Biochemist: The target is Cyanovirin-N from Roridomyces roridus: MSFSQSSEDIRMEGPVLHARCRDEEGNWHHSSLNLNDFLGNNDGRLDPEGSNFFETCSGCGMNGSSIIAVLRQVDGSYDEVVMDLDQLIGNDNGRLVRA

The starting antibody Fv, numbered sequentially along each chain, is: VH: QVQLQHSGGGLEQPGGSLRISCAASGFDIKDESMSWVRQAPGKGLQWVSTINAGGSTTHYADSVRGRFTVSRDTSKNMVYLQMNSLRVEDTALYYCVKLDYPSDFWGQGTLVTVSS VL: DIQMTQSPATLSVSPGETVTLSCRASQSIRLLLAWYRHKAGQAPMILVSGASNRASGAPARFSGSGYGTEFTLTITSLQSEDFAVYYCLQLSPSSWTFGQGTKVEVK

Backbone model:
Amino acid sequence: MSFSQSSEDIRMEGPVLHARCRDEEGNWHHSSLNLNDFLGNNDGRLDPEGSNFFETCSGCGMNGSSIIAVLRQVDGSYDEVVMDLDQLIGNDNGRLVRA
Amino acid sequence: QVQLQHSGGGLEQPGGSLRISCAASGFDIKDESMSWVRQAPGKGLQWVSTINAGGSTTHYADSVRGRFTVSRDTSKNMVYLQMNSLRVEDTALYYCVKLDYPSDFWGQGTLVTVSS
Amino acid sequence: DIQMTQSPATLSVSPGETVTLSCRASQSIRLLLAWYRHKAGQAPMILVSGASNRASGAPARFSGSGYGTEFTLTITSLQSEDFAVYYCLQLSPSSWTFGQGTKVEVK
Repeated sequence: MSFSQSSEDIRMEGPVLHARCRDEEGNWHHSSLNLNDFLGNNDGRLDPEGSNFFETCSGCGMNGSSIIAVLRQVDGSYDEVVMDLDQLIGNDNGRLVRA
Repeated sequence: QVQLQHSGGGLEQPGGSLRISCAASGFDIKDESMSWVRQAPGKGLQWVSTINAGGSTTHYADSVRGRFTVSRDTSKNMVYLQMNSLRVEDTALYYCVKLDYPSDFWGQGTLVTVSS
Repeated sequence: DIQMTQSPATLSVSPGETVTLSCRASQSIRLLLAWYRHKAGQAPMILVSGASNRASGAPARFSGSGYGTEFTLTITSLQSEDFAVYYCLQLSPSSWTFGQGTKVEVK
């Protein structure tokens, strides 16, 4: 089950993803995962092979299971990018994890 | 450590020309997008122009397009605004701006006055 | 061209009050919005970027929200330095547009 289907109150605080995640027994836990650890900025695109995307990010938020981020491009300008996190993030018994 | 130091402001007549400058320190302008923003007396902030990293891409507000030219000299770490065909409504305090979220950097501004 | 409309134009309030300032874009600007405080004689100070990300050095009493066309800045417990003009700014790669400003003044 995708993290978005088993989690609620999904939001960003800086580079940190927060959610209330349901465990295998149906109990809810607050969990967080710092996306700086495994998302980078490659010329205005979120890069799951990189890190520290927030160092060049003017802001971000969540829309459903997708992160919306405003990233600096190599030309020095900023623009918005969207990435679906359901392919990258899972819920392991009430804890947000990288899938 | 980032500093943006203005020069070149002054008084001109309508139809005249003036070049204002912004000296940058603490970073290389070749890697940065740099912008000009102005504030006319008693008015709000107005974007004027942007020169992107690499220096080949420039953007202008409609009110100045065709009259103003933004440029830079990376060997001197300077940004310039050449203002031609000046109008009274170009009278303003002109700021040089570097966006660098989660903060930004603004110069102190230089005053350009256009009057007969 | 994108138009940015701020409301109210002027707000008269007392220190310690909580206020909400509004900014409307004529078309969606997604998250490409910043808020500035501008006191006379000083350079503008960024408060919020990306609609809701508090800028470095901005006091915690400032918070922003919004997406698309409707944006707000909330200031809790106004301090003396908060009596100033506030601007929203849309920033695209090719152009910027400031709102006309909201003046926050002491009652």

Structural biologist: All structures and outcomes here are computed predictions, with no binding measurements behind them.

Biochemist: With H: and L: marking the heavy and light chains, and target residues unprefixed, what do L:Arg30Tyr and L:Asn53Tyr do?

Structural biologist: They are predicted to be severely damaging. In the starting design, L:Arg30 in CDR-L1 forms a salt bridge with Asp79, and L:Asn53 in CDR-L2 hydrogen-bonds to the Ser58 backbone. Tyrosine cannot supply that positive charge, but the variant has no reliable placement on the target, so the cause is uncertain.

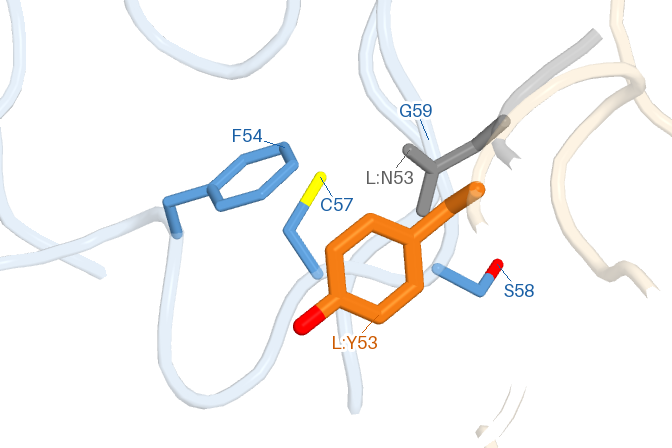
L:Asn53Tyr near Phe54, Ser58 and Gly59, with the old side chain gray, the new one orange and target residues blue. These views use one predicted model apiece and draw its polar contacts as dashes; a bond that most other predictions lack is treated as absent in the text.

Biochemist: What about L:Asn53Glu with L:Pro93Asp?

Structural biologist: That variant comes out behind the parent sequence, our best so far. L:Glu53 rests against Phe54 and Gly59 but lacks the bond to Ser58, while L:Asp93 in CDR-L3 gives up proline's contact with Asp79, possibly through charge repulsion. A new salt bridge from H:Asp100 to Arg72 does not make up the difference.

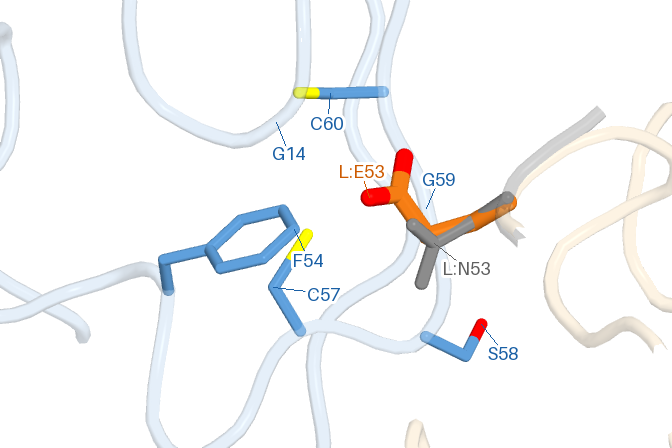
L:Asn53Glu beside Phe54, Ser58 and Gly59.

Biochemist: And L:Leu32Asn with L:Ser49Arg?

Structural biologist: The prediction puts it far behind. L:Leu32 lies against Val70 and Asp79, and the framework residue L:Ser49 bonds to the Ser58 backbone. No trustworthy pose emerges for the variant, so I can only suspect lost hydrophobic contact or crowding by arginine.

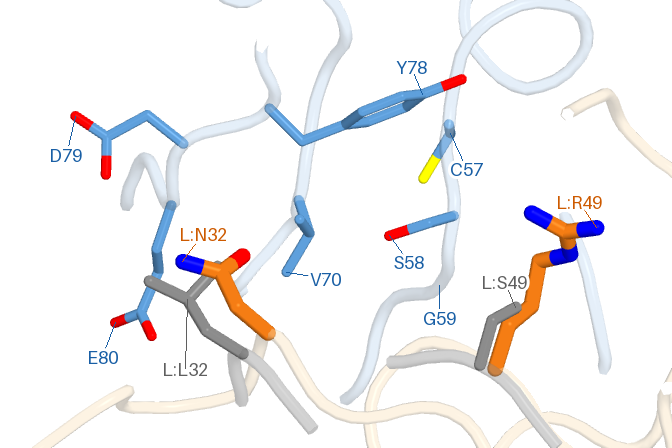
L:Ser49Arg and L:Leu32Asn with Ser58, Val70 and Asp79.

Biochemist: How do H:Tyr101Trp and L:Pro93Asn fare?

Structural biologist: Together they are predicted to be damaging. The tryptophan in CDR-H3 still covers Ser58 and Tyr78 and adds a backbone hydrogen bond to Tyr78. However, L:Asn93 loses hold of Asp79, and H:Asn52 loses its bond to Asp75. Those losses may outweigh the gain.

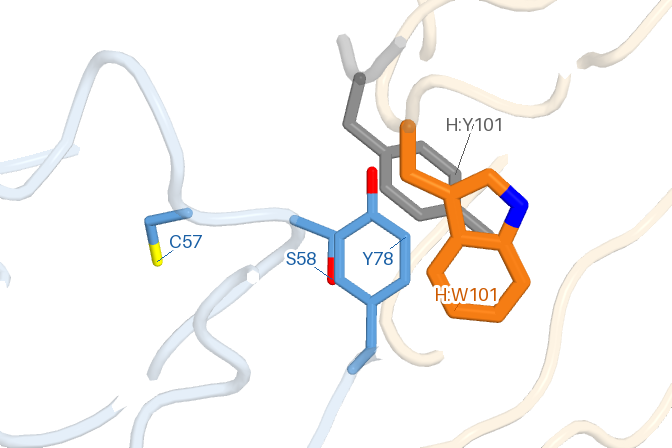
H:Tyr101Trp beside Cys57, Ser58 and Tyr78.

Biochemist: What happens with L:Gly50Asn and L:Pro93Tyr?

Structural biologist: This variant falls far behind. L:Gly50 in CDR-L2 pairs backbone to backbone with Ser58, a close approach that may leave little room for a side chain. The proline against Asp79 is also replaced, and the modelled complex is too uncertain to separate the effects.

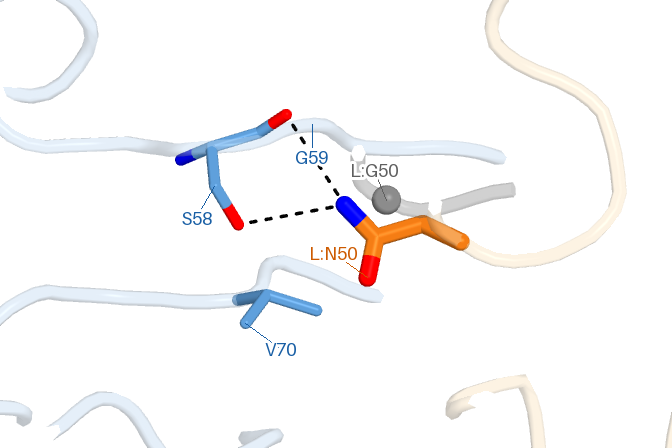
L:Gly50Asn near Ser58, Gly59 and Val70.

Biochemist: Suppose the edits are H:Asn52Tyr and L:Leu31Phe?

Structural biologist: Heavy damage is predicted. H:Asn52 in CDR-H2 bonds to Asp75, while L:Leu31 nestles among Cys60, Ile68 and Val70, a hydrophobic patch on the target's strands. Either ring might be too bulky, though there is no dependable pose to confirm it.

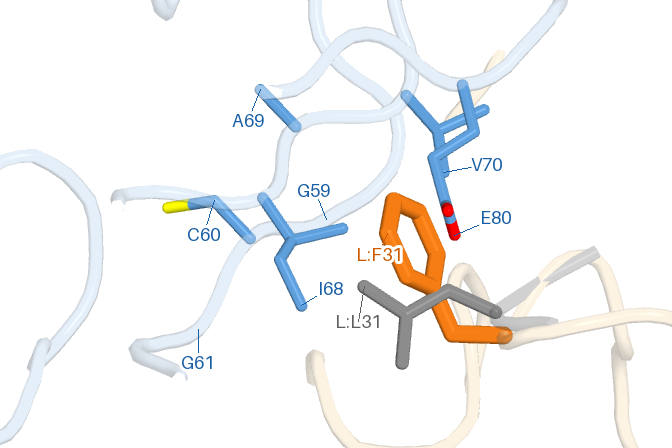
L:Leu31Phe, laid onto the parent sequence's pose, near Cys60, Ile68 and Val70.

Biochemist: What about H:Ser33His with L:Gly50Ser?

Structural biologist: It comes out behind. H:His33 in CDR-H1 reaches Ser77 as well as Gly76, and L:Ser50 bonds to Ser58 and Gly59. But glycine's backbone pairing disappears, and L:Leu31 leaves Cys60. The new bonds may come at the price of a shifted fit.

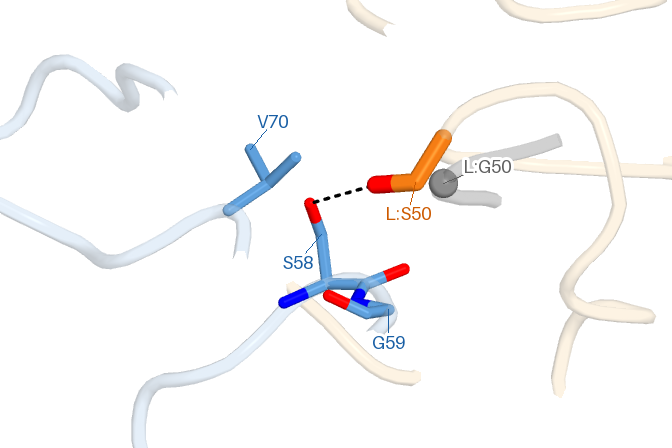
L:Gly50Ser with Ser58, Gly59 and Val70.

Biochemist: And H:Ser33Gln with L:Leu91Phe?

Structural biologist: This pair is predicted to be advantageous, and both edits enter the parent sequence. H:Gln33 keeps the Gly76 contact and adds Ser77. In CDR-L3, leucine had no consistent contact, whereas L:Phe91 meets Ser58, Val70 and Tyr78. The ring plausibly fills unused space, although neither edit is assessed alone.

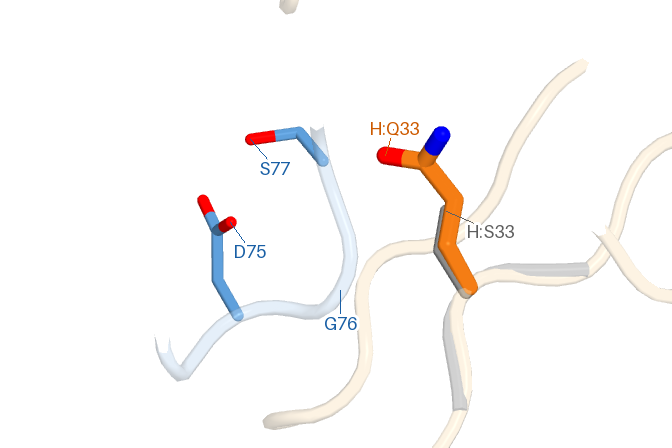
H:Ser33Gln beside Asp75, Gly76 and Ser77.

Biochemist: What do H:Asp100Glu and H:Tyr101Phe do in CDR-H3?

Structural biologist: They come out ahead and are carried forward. Glutamate retains the salt bridge that aspartate now makes with Arg72. Phenylalanine, like the tyrosine it replaces, lies against Ser58 and Tyr78 with a backbone bond to Tyr78, so the hydroxyl seems dispensable. A few light-chain contacts are lost, and the contacts do not explain the improvement.

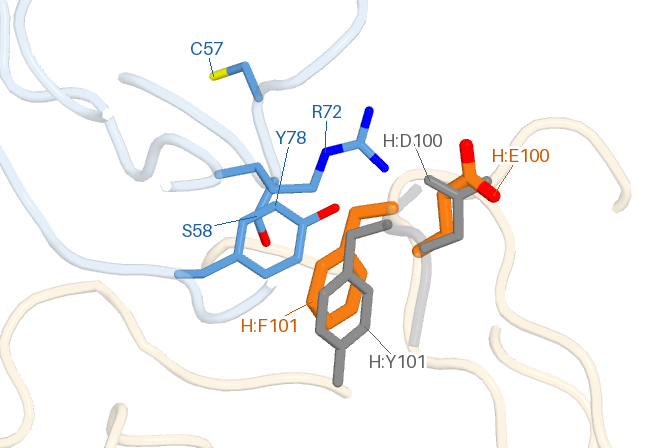
H:Tyr101Phe and H:Asp100Glu with Ser58, Arg72 and Tyr78.

Biochemist: How about L:Leu31His with L:Phe91Gln?

Structural biologist: That is predicted to be very damaging. L:His31 gains a hydrogen bond to Glu80 but leaves Cys60 and Val70. L:Gln91 only grazes Tyr78, where phenylalanine also reached Ser58 and Val70. Both edits put polar groups by a hydrophobic surface, which probably costs more than the bond returns.

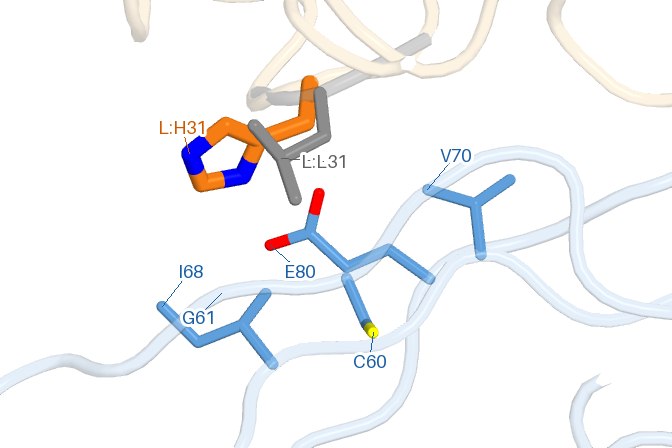
L:Leu31His near Cys60, Ile68, Val70 and Glu80.

Biochemist: What comes of H:Gly54Tyr and L:Asn53Arg?

Structural biologist: The variant comes out ahead and becomes the parent sequence. H:Tyr54 gives CDR-H2 a contact with Val74 that glycine lacked. L:Arg53 trades asparagine's bond to the Ser58 backbone for bonds to the backbones of Phe54 and Cys57, while lying along Phe54, Ser58 and Gly59. Its long reach and multiple donors suit backbone carbonyls, though either edit could account for the gain.

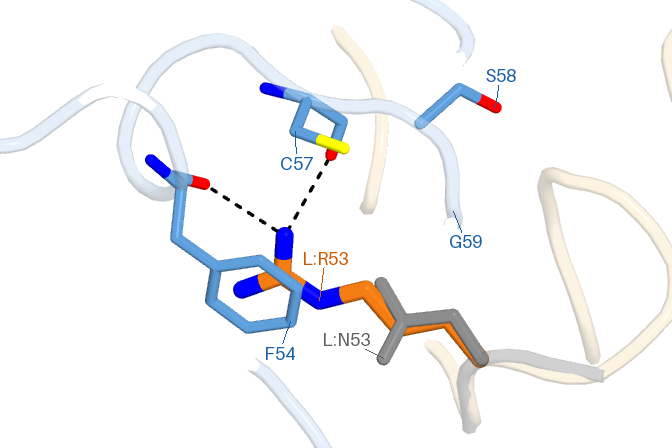
L:Asn53Arg with Phe54, Cys57, Ser58 and Gly59.

Biochemist: On that background, what about L:Leu31Phe and L:Pro93Tyr?

Structural biologist: They land far behind in the prediction. L:Phe31 keeps Ile68 but contacts Gly61 in place of Cys60 and Val70. L:Tyr93 loses Asp79 and merely brushes Tyr78. The backbone pairing of L:Gly50 with Ser58 also breaks, suggesting that the added bulk displaces the light chain.

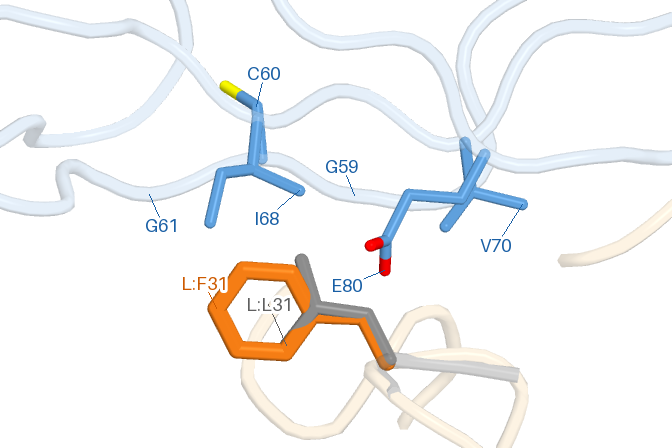
L:Leu31Phe among Cys60, Gly61, Ile68 and Val70.

Biochemist: And H:Thr57Val with L:Arg30Tyr?

Structural biologist: This is predicted to be strongly damaging. Neither residue at H:57 in CDR-H2 engages the target steadily, and L:Tyr30 rests on Glu80 as arginine does, while L:Leu31 loses Val70. Such small contact changes hardly explain the drop. Removing a positive charge near Asp79 and Glu80 may matter, which would fit the earlier L:Arg30Tyr variant too.

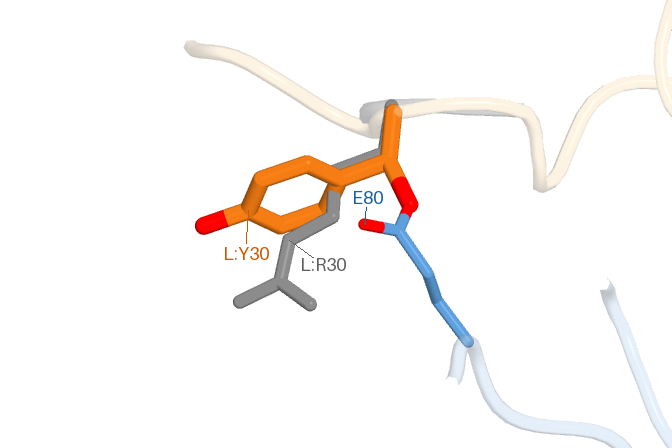
L:Arg30Tyr beside Glu80.

Biochemist: What do H:Gln33Met and H:Asn52His give?

Structural biologist: They are predicted to be tolerated, finishing about level, so the parent sequence stays. H:Met33 touches Gly76 and Ser77, where glutamine now touches only Gly76. H:His52 adds a hydrogen bond to the existing Asp75 contact. These extra contacts bring no clear net benefit.

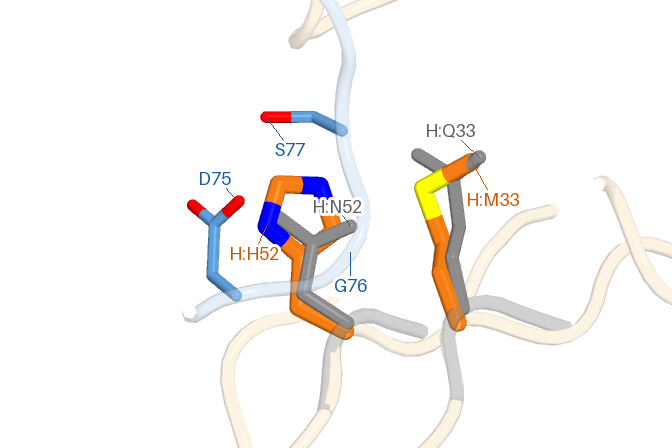
H:Gln33Met and H:Asn52His near Asp75, Gly76 and Ser77.

Biochemist: How does H:Tyr54His with H:Phe101Asn compare?

Structural biologist: It comes out behind. H:His54 stays on Val74 and bonds to its backbone, while H:Asn101 hydrogen-bonds to Ser58 and Tyr78, the residues phenylalanine covered. Polar groups must shed water to form such bonds, so they may be a poor exchange for broad aromatic contact.

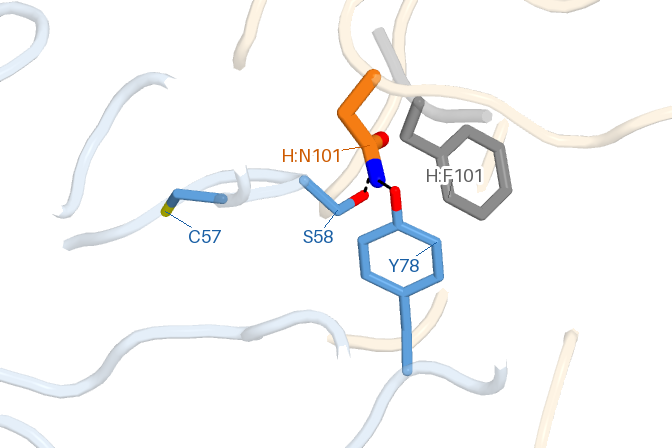
H:Phe101Asn with Cys57, Ser58 and Tyr78.

Biochemist: What about H:Asn52Lys and L:Gly50Leu?

Structural biologist: The prediction places them far behind. H:Lys52 adds a salt bridge with Asp75. L:Leu50 touches Ser58 and Val70 but forfeits glycine's backbone bonds to Ser58, and L:Leu31 comes away from Cys60 and Ile68. As with asparagine and serine, a side chain at L:50 seems to obstruct close approach.

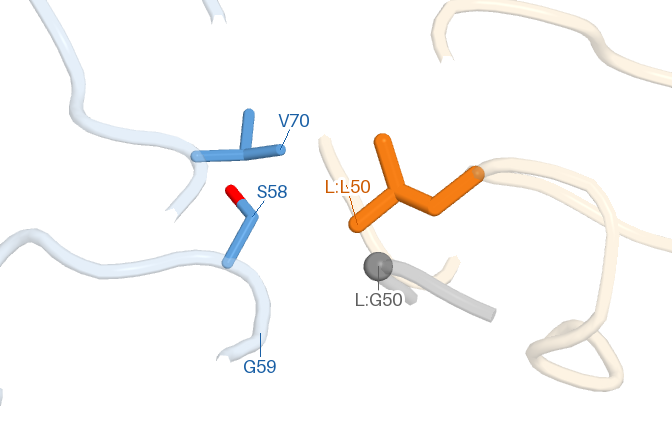
L:Gly50Leu beside Ser58, Gly59 and Val70.

Biochemist: And L:Ser52Asn with L:Arg53Lys?

Structural biologist: That pair is predicted to be damaging. L:Asn52 bonds to the backbone of Cys60, a residue serine scarcely reached. L:Lys53 keeps the bonds to Phe54 and Cys57 but loses Gly59. Arginine's flat guanidinium group may fit better, though the edit at L:52 could also be responsible.

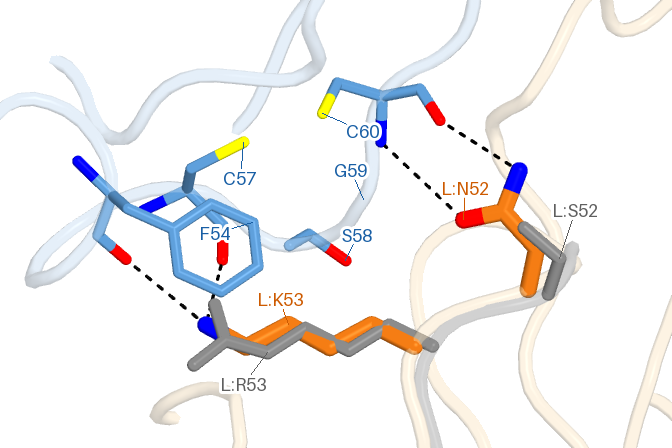
L:Arg53Lys and L:Ser52Asn near Phe54, Cys57, Gly59 and Cys60.

Biochemist: Which design is best overall?

Structural biologist: The one carrying H:Ser33Gln, H:Gly54Tyr, H:Asp100Glu, H:Tyr101Phe, L:Asn53Arg and L:Leu91Phe. It comes out far ahead of the start, with a confidently predicted interface: VH: QVQLQHSGGGLEQPGGSLRISCAASGFDIKDEQMSWVRQAPGKGLQWVSTINAYGSTTHYADSVRGRFTVSRDTSKNMVYLQMNSLRVEDTALYYCVKLEFPSDFWGQGTLVTVSS VL: DIQMTQSPATLSVSPGETVTLSCRASQSIRLLLAWYRHKAGQAPMILVSGASRRASGAPARFSGSGYGTEFTLTITSLQSEDFAVYYCLQFSPSSWTFGQGTKVEVK

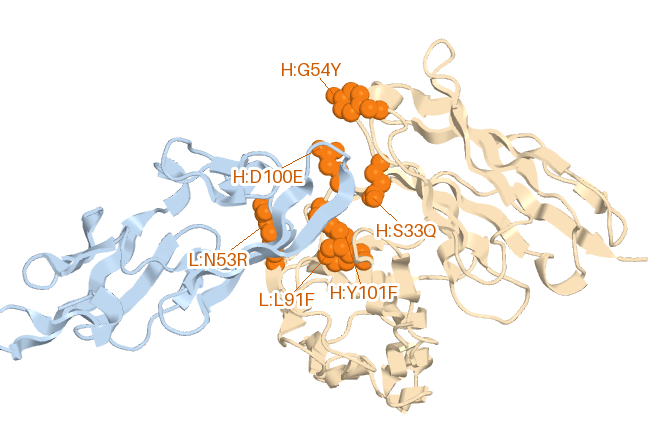
The final complex, with the target pale blue, the binder pale orange and side chains that differ from the start as orange spheres.

Biochemist: So what does this target want from a binder?

Structural biologist: The predictions favor close hydrophobic cover of its strands: leucine at L:31 against Cys60, Ile68 and Val70, leucine at L:32 beside it, and phenylalanines at L:91 and H:101 around Tyr78. They favor glycine at L:50 for backbone pairing with Ser58, a small serine at L:49, and arginine at L:53 to reach the Phe54 and Cys57 backbones. Near the acidic Asp79 and Glu80, they prefer keeping L:Arg30 and L:Pro93. On the heavy chain, the best design places tyrosine at H:54 against Val74, while H:33 and H:52 accept some variation.

Because the edits came in pairs, these preferences are inferences. They argue against any side chain at L:50, rings at L:31, tyrosine at L:30, and trading hydrophobic contact for extra hydrogen bonds.